# Interface mutations in a minibinder against the Schistocerca Werner Syndrome-like exonuclease

Target sequence: MSNEQNRVRTVPVWLSKKGNDEIQEAEFLRFKGEINYCATVGDCGMACESLMEMLRSLDEMVVGFDMEWPVNSKTGSGKTSLIQICHDENVCHLFHVSQMRNIPVALVHFLNHPKVRLAGLNIKSDLWKLIRDFPIKFQSMDEMKIIDLGVLANKVLNCSQRWSLERLVRYVLRKNLDKNDAVRKSNWQLELLSEEQKHYAAADALASFVLFHELTSKKKVKCEI

Starting binder, 91 residues: GEEVYEFEFDKKTRIATVYYAEDEDDPLEVLLSVTLEPKNGLMVNRFPHGPGILEVTVNPKTAIVTFFYEAPGDDGELESDTLIAPVKIVN

Modelled complex:
Amino acid sequence: MSNEQNRVRTVPVWLSKKGNDEIQEAEFLRFKGEINYCATVGDCGMACESLMEMLRSLDEMVVGFDMEWPVNSKTGSGKTSLIQICHDENVCHLFHVSQMRNIPVALVHFLNHPKVRLAGLNIKSDLWKLIRDFPIKFQSMDEMKIIDLGVLANKVLNCSQRWSLERLVRYVLRKNLDKNDAVRKSNWQLELLSEEQKHYAAADALASFVLFHELTSKKKVKCEI
Amino acid sequence: GEEVYEFEFDKKTRIATVYYAEDEDDPLEVLLSVTLEPKNGLMVNRFPHGPGILEVTVNPKTAIVTFFYEAPGDDGELESDTLIAPVKIVN
């Protein structure tokens, strides 16, 4: 067949070179608020006290939730090292639980609170890992506690995709999510997290928080984050 | 010259490829490629693409590709667009 029969001169912008270049140049989602890095049981207690005080005036609190852990090529996944909680765009809590002998009771109490719901991708799997890693229990792991953003996105957008957080941020927020492999595969059990690790972890939790609100809004949420 | 696009589907790898050249006399470069799955006599898949979802359908018997794009508009309602074009079937 002639190459001329298969040549197309005009395509919609969403398939064009220009459109594809513009998609790849979208700005990165970044957490611009305060990162509250909790490396001690005391830090965790203070953060949880603040969160519990906020709950007094709320009917429910939906938090962006994520976790980090080391992965070793010979031994597999290590114990959960970091738990991220983002309840607004102003503060993101990073609980560096590998620097605490166990998950502090105050944090477990917050996560189990009947007013608290956890939003994220594949959250149920994360919570099962947390139960395997620590001697804790969750009262519930149903839809009243867990908001899986992939399930929510498929329902709201009427599709049947297997979502990644990166794809959700790109599709729903029209932003890029930094998935730097060096940071993602870094050692989350180090005594102190680097600034790159802290911002990476906070961005993931922020993404989950903002995605929940964008997907549940009947009105378009401004992308001013 | 003028920019040009070509579409290709490899039956062995199941990969549909969008090729691009800025000038019709230049070598084609890969703009995007997607793996399709058999569905009711067609080859189909959906992929995130910018703010939307791109569905690519190849009919290997007719050598026609359909690109269906669905994305939220300014009001949050889904809007759609379609391109139907010839596709080169290889292997």
């Amino acid at each position: 067949m002639s190459n001329e029969q298969n040549r197309v001169r005009t395509v919609p912008v969403w398939l064009s070179k220009k459109g594809n270049d513009e998609i790849q140049e979208a700005e990165f989602l970044r957490f611009k608020g305060e990162i509250n890095y909790c490396a001690t049981v005391g830090d965790c207690g203070m953060a949880c006290e603040s969160l519990m005080e906020m709950l007094r005036s709320l009917d429910e609190m939906v938090v962006g939730f994520d976790m980090e852990w080391p992965v070793n090529s010979k031994t597999g996944s290590g114990k959960t090292s970091l738990i991220q909680i983002c309840h607004d765009e102003n503060v993101c809590h990073l609980f560096h639980v590998s620097q605490m002998r166990n998950i502090p009771v105050a944090l477990v109490h917050f996560l189990n609170h009947p007013k608290v719901r956890l939003a994220g991708l594949n959250i149920k799997s994360d919570l099962w890992k947390l139960i395997r890693d620590f001697p804790i229990k969750f009262q519930s792991m149903d839809e009243m506690k867990i908001i899986d953003l992939g399930v929510l996105a498929n329902k709201v957008l009427n599709c049947s995709q297997r979502w990644s957080l990166e794809r959700l941020v790109r599709y729903v927020l029209r932003k890029n999510l930094d998935k730097n492999d060096a940071v993602r595969k870094s050692n989350w059990q180090l005594e102190l997290l680097s600034e790159e690790q802290k911002h990476y972890a906070a961005a993931d939790a922020l993404a989950s928080f903002v995605l929940f609100h964008e997907l549940t809004s009947k009105k378009k949420v401004k992308c001013e984050i | 010259g003028e920019e040009v696009y070509e579409f290709e589907f490899d039956k062995k790898t199941r990969i549909a490829t969008v090729y691009y050249a800025e000038d019709e006399d230049d070598p084609l470069e890969v703009l995007l490629s997607v793996t399709l799955e058999p569905k009711n006599g067609l080859m189909v898949n959906r992929f995130p693409h910018g703010p939307g979802i791109l569905e690519v359908t190849v009919n290997p018997k007719t050598a026609i590709v359909t690109f269906f794009y669905e994305a939220p508009g300014d009001d949050g309602e889904l809007e759609s667009d379609t391109l139907i074009a010839p596709v080169k079937i290889v292997n």

The starting binder lies mainly against the exonuclease's N-terminal segment. On strand 1, binder Y5 pairs its backbone with target V8, while binder F7, F67, Y69 and L83 gather around the hydrophobic target residues V8, V11, P12, W14 and L15.

All structures and effects described here are computational predictions assessed at the interface, not measurements. Each mutant of the binder is made from, and compared with, the best design so far, called the incumbent.

## Strand 1 and position 48

E2->Q/V4->W leaves the modelled interaction essentially unchanged. The strand 1 tryptophan reaches target S2 and R9 as well as R7, and the loop glutamine forms a backbone hydrogen bond with R9. Binder E6 loses its salt bridge to target R7, which may offset these gains. Neither mutation is kept.

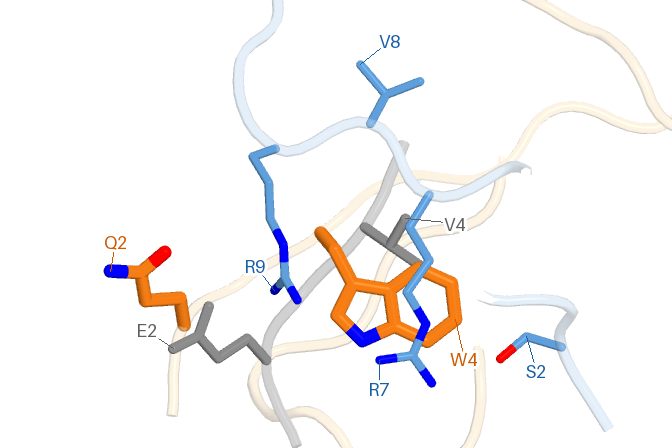
E2->Q/V4->W near target S2, R7 and R9, with old side chains in gray, new ones in orange and target residues in blue. Dashes in these pictures mark polar contacts in a single prediction; the text goes by what most predictions agree on, which may be fewer bonds.

For P48->W/L78->T, the predicted effect is neutral. The strand 4 proline rests against target W163, whereas the larger tryptophan finds no lasting partner. Position 78, on strand 7, has none before or after. The starting design remains the incumbent.

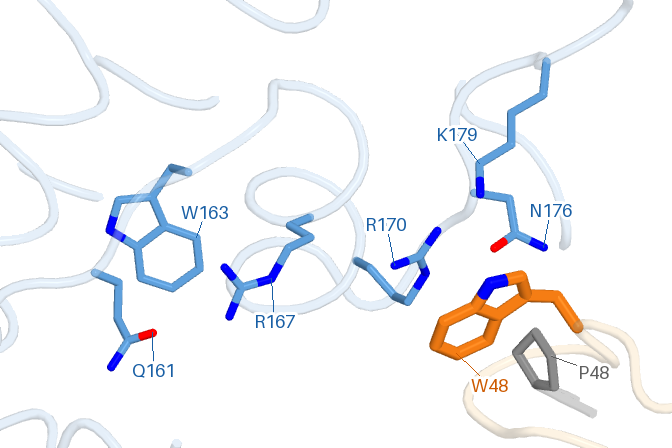
P48->W with target W163, R167 and R170.

With Y5->M/E70->M, the modelled interaction gets weaker. Besides pairing its backbone, the tyrosine lies against target V11 and S16 and hydrogen-bonds to the K17 backbone, while binder E70, on strand 6, has no steady contact. The mutant cannot be placed reliably and is dropped. Loss of the aromatic ring and hydroxyl is a plausible cause, although the two mutations are not separated.

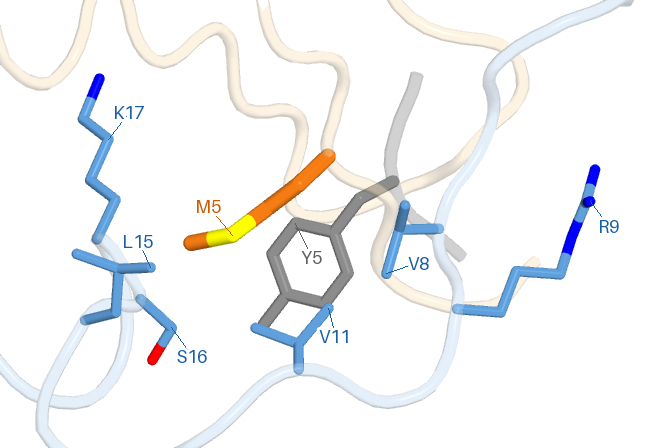
Y5->M among target V8, V11, S16 and K17.

## Strands 4 to 7

I53->D/A71->G makes the modelled interaction much stronger. Where the strand 5 isoleucine has no stable partner, aspartate forms salt bridges with target R167 and R170 and both touches and hydrogen-bonds to Y171. The strand 6 glycine only grazes Y171, and binder P48 and G52 now engage target R170. Matching a carboxylate to this basic helix probably helps, though removing the alanine methyl may also matter. This mutant becomes the incumbent.

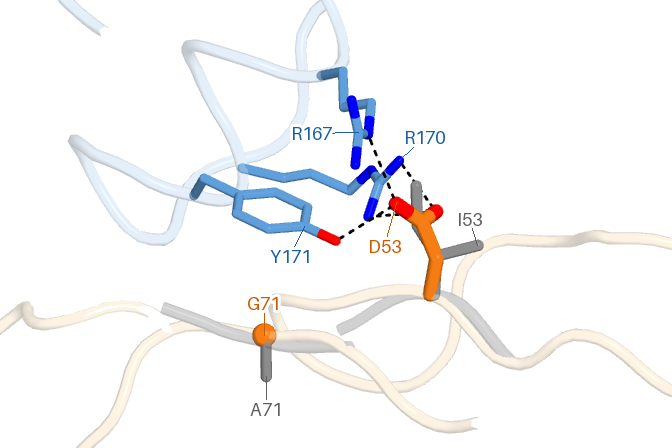
I53->D/A71->G beside target R167, R170 and Y171, with the earlier binder superimposed on the new pose.

The predicted effect of H49->K/L78->I is positive. On strand 4, histidine's hydrogen bond to the target W14 backbone and its contact with I23 give way to a lysine hydrogen bond with N20. Binder L78 by now touches target C159, Q161 and Y171, and isoleucine exchanges Q161 for L157, arguably a better neighbor for an aliphatic side chain. Both mutations are carried forward, their separate contributions unknown.

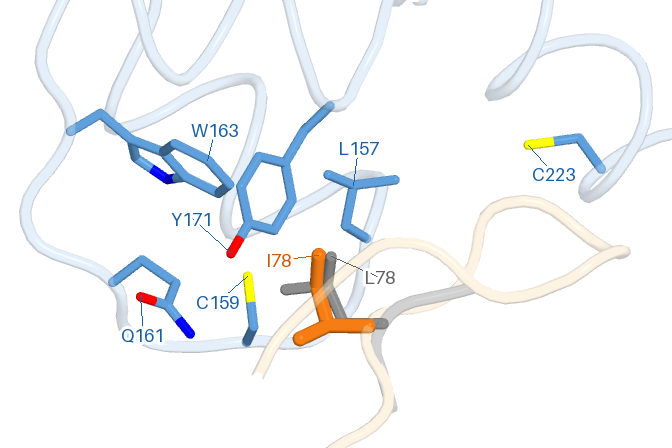
L78->I among target L157, C159, Q161 and Y171.

## The periphery and the edges of the site

D25->E has a strongly negative predicted effect. Neither acid holds a target contact from this loop, yet binder E6 loses target S2, and binder P51 loses its backbone hydrogen bond with target R170. The extra methylene may alter the loop, but local contacts do not explain so large a change. Aspartate stays.

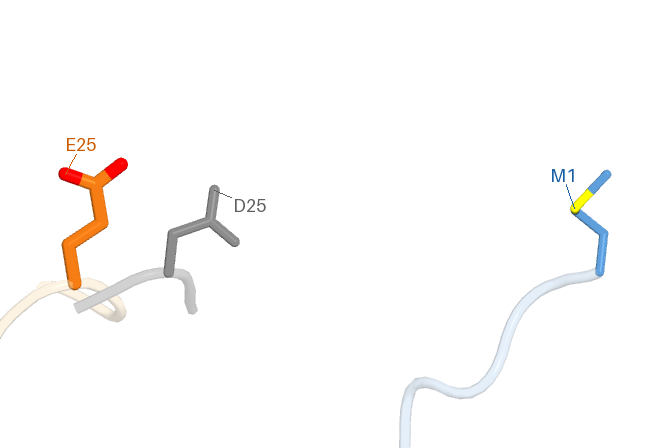
D25->E with target M1.

With A16->H, the modelled interaction becomes much weaker. This strand 2 alanine makes no steady target contact, and the mutant has no dependable pose. A bulky, polar ring might disturb the binder's own packing, an inference the interface cannot confirm. The mutation is discarded.

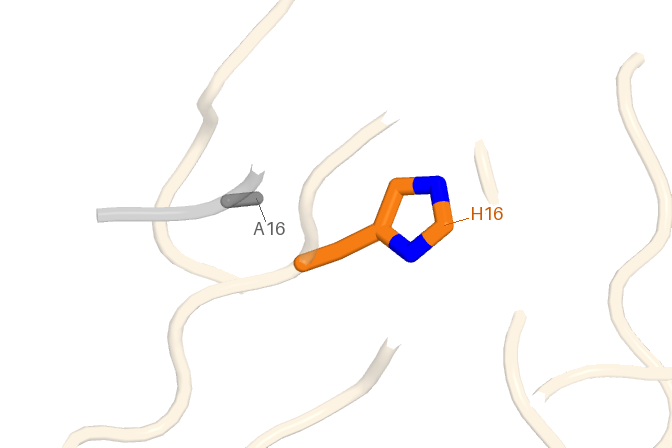
A16->H, with no target residue near enough to be drawn.

E6->Y/E77->D makes no appreciable difference to the modelled interaction. On strand 1, tyrosine stays against target R7 and trades glutamate's contacts with S2 for packing against N3. On strand 7, the shorter acid preserves the salt bridge to target K222, suggesting some latitude in length there. The incumbent is retained.

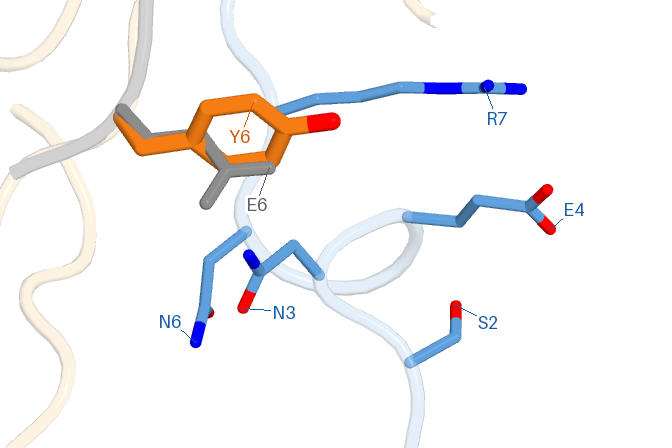
E6->Y near target S2, N3 and R7.

For P48->Y, the predicted effect is large and negative. The incumbent's proline sits against target R170, and the tyrosine mutant yields no trustworthy placement. Bulk alone is an incomplete explanation, since tryptophan is tolerated in P48->W/L78->T. That mutant predates the salt bridges of binder D53, so the position may have become restrictive only as the target helix was engaged. Proline is kept.

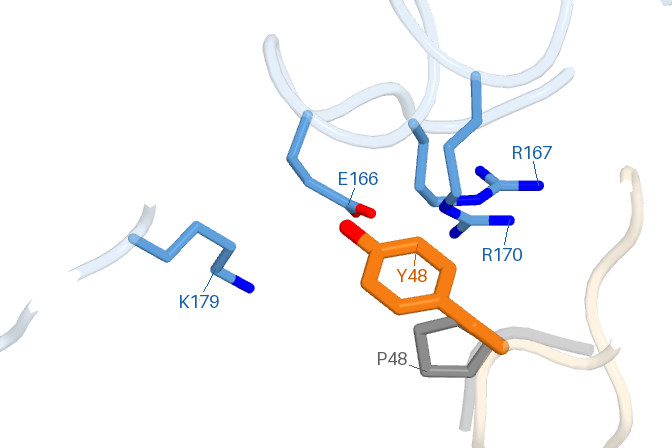
P48->Y, superimposed on the earlier design's pose, beside target E166, R167, R170 and K179.

E6->T/P72->E greatly weakens the modelled interaction. In the incumbent, E6 contacts target S2 and R7, and P72, on strand 6, lies against target Y171 and R174. The mutant's own contacts are too uncertain to assign. Because position 6 accepts tyrosine, loss of the proline's packing and rigidity is a reasonable suspect, but threonine cannot be cleared. Neither mutation is adopted.

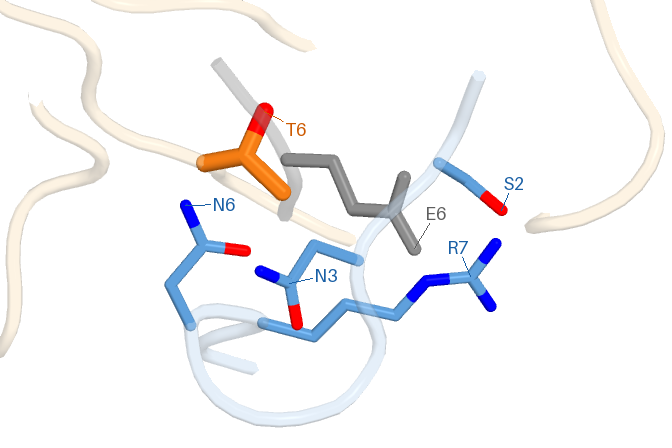
E6->T with target S2, N3, N6 and R7.

## Around target V8 and W14

The predicted effect of A85->L is strongly negative. Alanine on strand 7 only brushes target V8, whereas leucine packs against it. Binder K49 and L83 gain contacts with target W14, but binder F7 parts from target L15 and binder E6 from target S2. The larger side chain may shift an already snug arrangement, and alanine is retained.

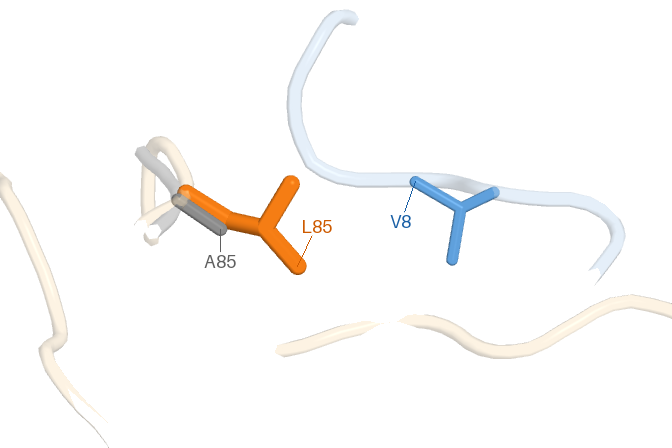
A85->L next to target V8.

In the Y5->Q/D25->E mutant, the modelled interaction is far weaker. No reliable pose emerges, and glutamine lacks the ring that tyrosine offers to target V11 and S16. However, D25->E alone carries a large predicted penalty, so this result says little about position 5. The incumbent stands.

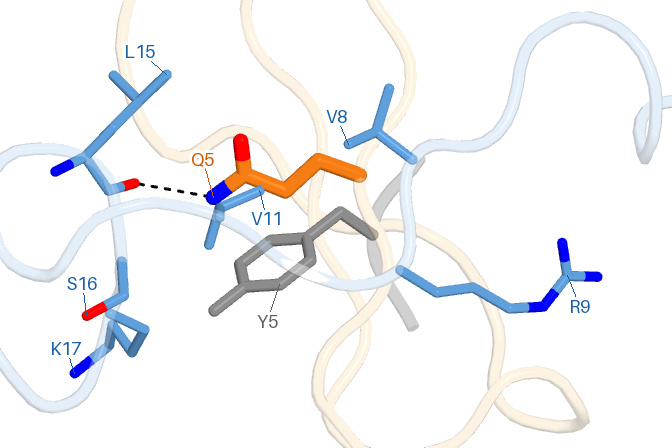
Y5->Q among target V8, V11, S16 and K17.

L28->N/K49->Y is neutral in its predicted effect. Tyrosine keeps the hydrogen bond to target N20 and adds contacts with I23 and the W14 backbone. Meanwhile, the loop asparagine gives up leucine's contact with target S2, and binder P51 loses its hydrogen bond to target R170. Gains and losses may cancel, and the pair is not carried forward.

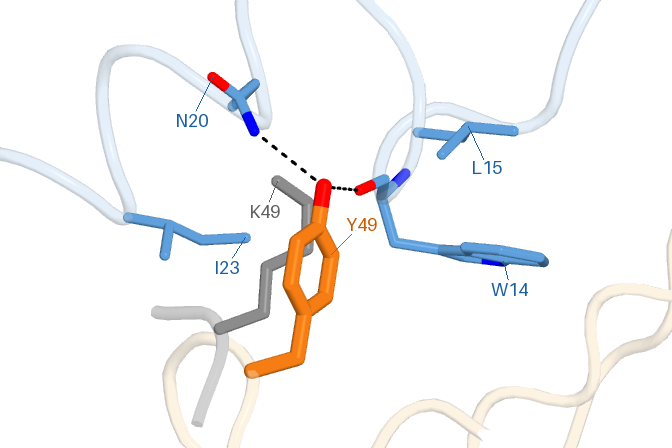
K49->Y with target W14, L15, N20 and I23.

## Strands 6 and 7

With E70->L, the modelled interaction gets stronger. In the incumbent, the strand 6 glutamate hydrogen-bonds to target Q161. Leucine instead packs against Q161 and Y171 while keeping the backbone hydrogen bond to Y171, and binder D53 gains a backbone hydrogen bond to the same tyrosine. Nonpolar cover appears to suit this aromatic patch better than a charged group, which is costly to remove from water. The mutant becomes the incumbent.

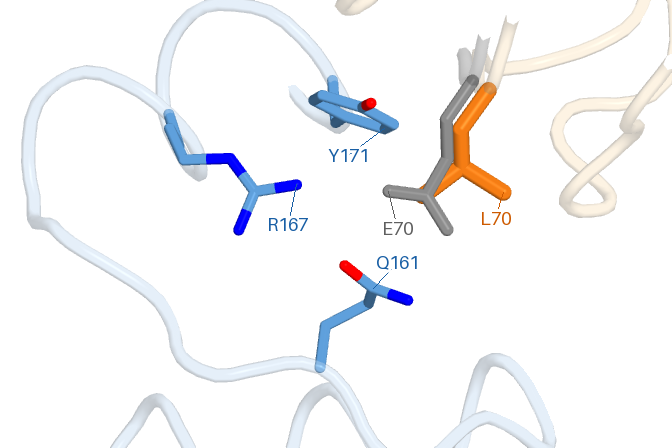
E70->L beside target Q161, R167 and Y171.

G71->A/L83->F has a negative predicted effect. Alanine, like glycine, scarcely meets target Y171, while phenylalanine on strand 7 extends leucine's contacts with target V11 and P12 to W14 and L15. These contacts do not account for the decline. Crowding by the ring and reduced backbone freedom at position 71 are both possible, and neither mutation is kept.

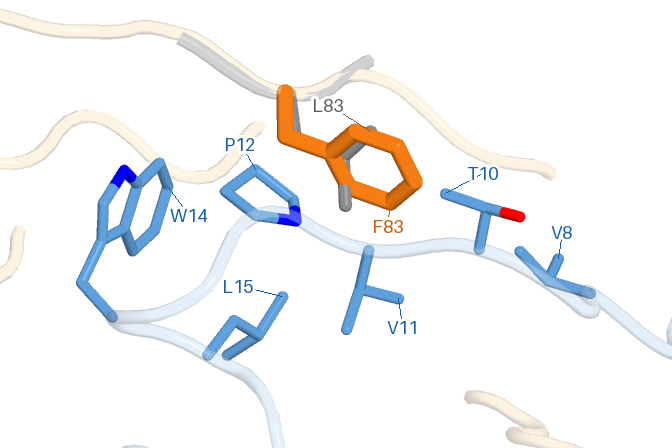
L83->F among target V11, P12, W14 and L15.

## What the target asks of a binder

The best design overall carries H49->K/I53->D/E70->L/A71->G/L78->I. Its interface is confidently predicted, and its modelled interaction is much stronger than that of the starting binder.

Final sequence: GEEVYEFEFDKKTRIATVYYAEDEDDPLEVLLSVTLEPKNGLMVNRFPKGPGDLEVTVNPKTAIVTFFYLGPGDDGEIESDTLIAPVKIVN

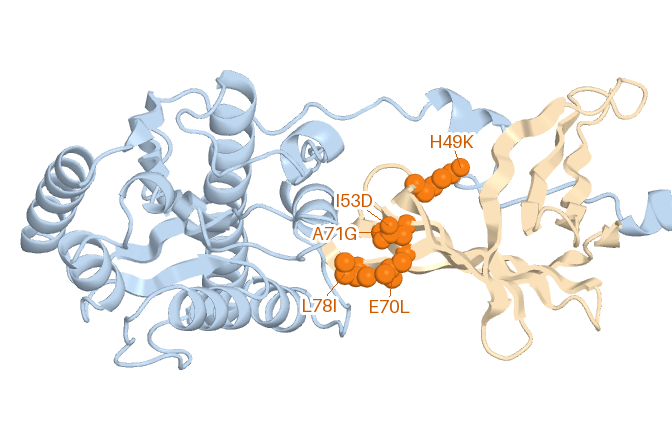
The final complex, with the target in pale blue, the binder in pale orange and side chains that differ from the start as orange spheres.

The predictions favor a binder that engages two target surfaces. Along the N-terminal segment, binder Y5 supplies backbone pairing and an aromatic side chain. Binder F7, L54, F67, Y69 and L83 give hydrophobic cover to the stretch from target V8 to L15, and binder D81 hydrogen-bonds to target W14. Position 49 accommodates lysine or tyrosine, either of which hydrogen-bonds to target N20.

At the target helix bearing R167, R170 and Y171, the favored combination is an aspartate at binder position 53 facing the arginines, with nonpolar L70, P72 and I78 around the tyrosine and glycine at 71. An acid at 77 pairs with target K222. Among the adopted mutations, only E70->L has its predicted benefit shown in isolation.

The predictions disfavor histidine at binder position 16, leucine at 85, a longer acid at 25, and tyrosine at 48 once the helix is engaged. Paired mutants argue, less directly, for keeping binder Y5, G71, P72 and L83. Added bulk near the N-terminal segment, as tried at positions 4, 83 and 85, touches more of the target without yielding a stronger modelled interaction.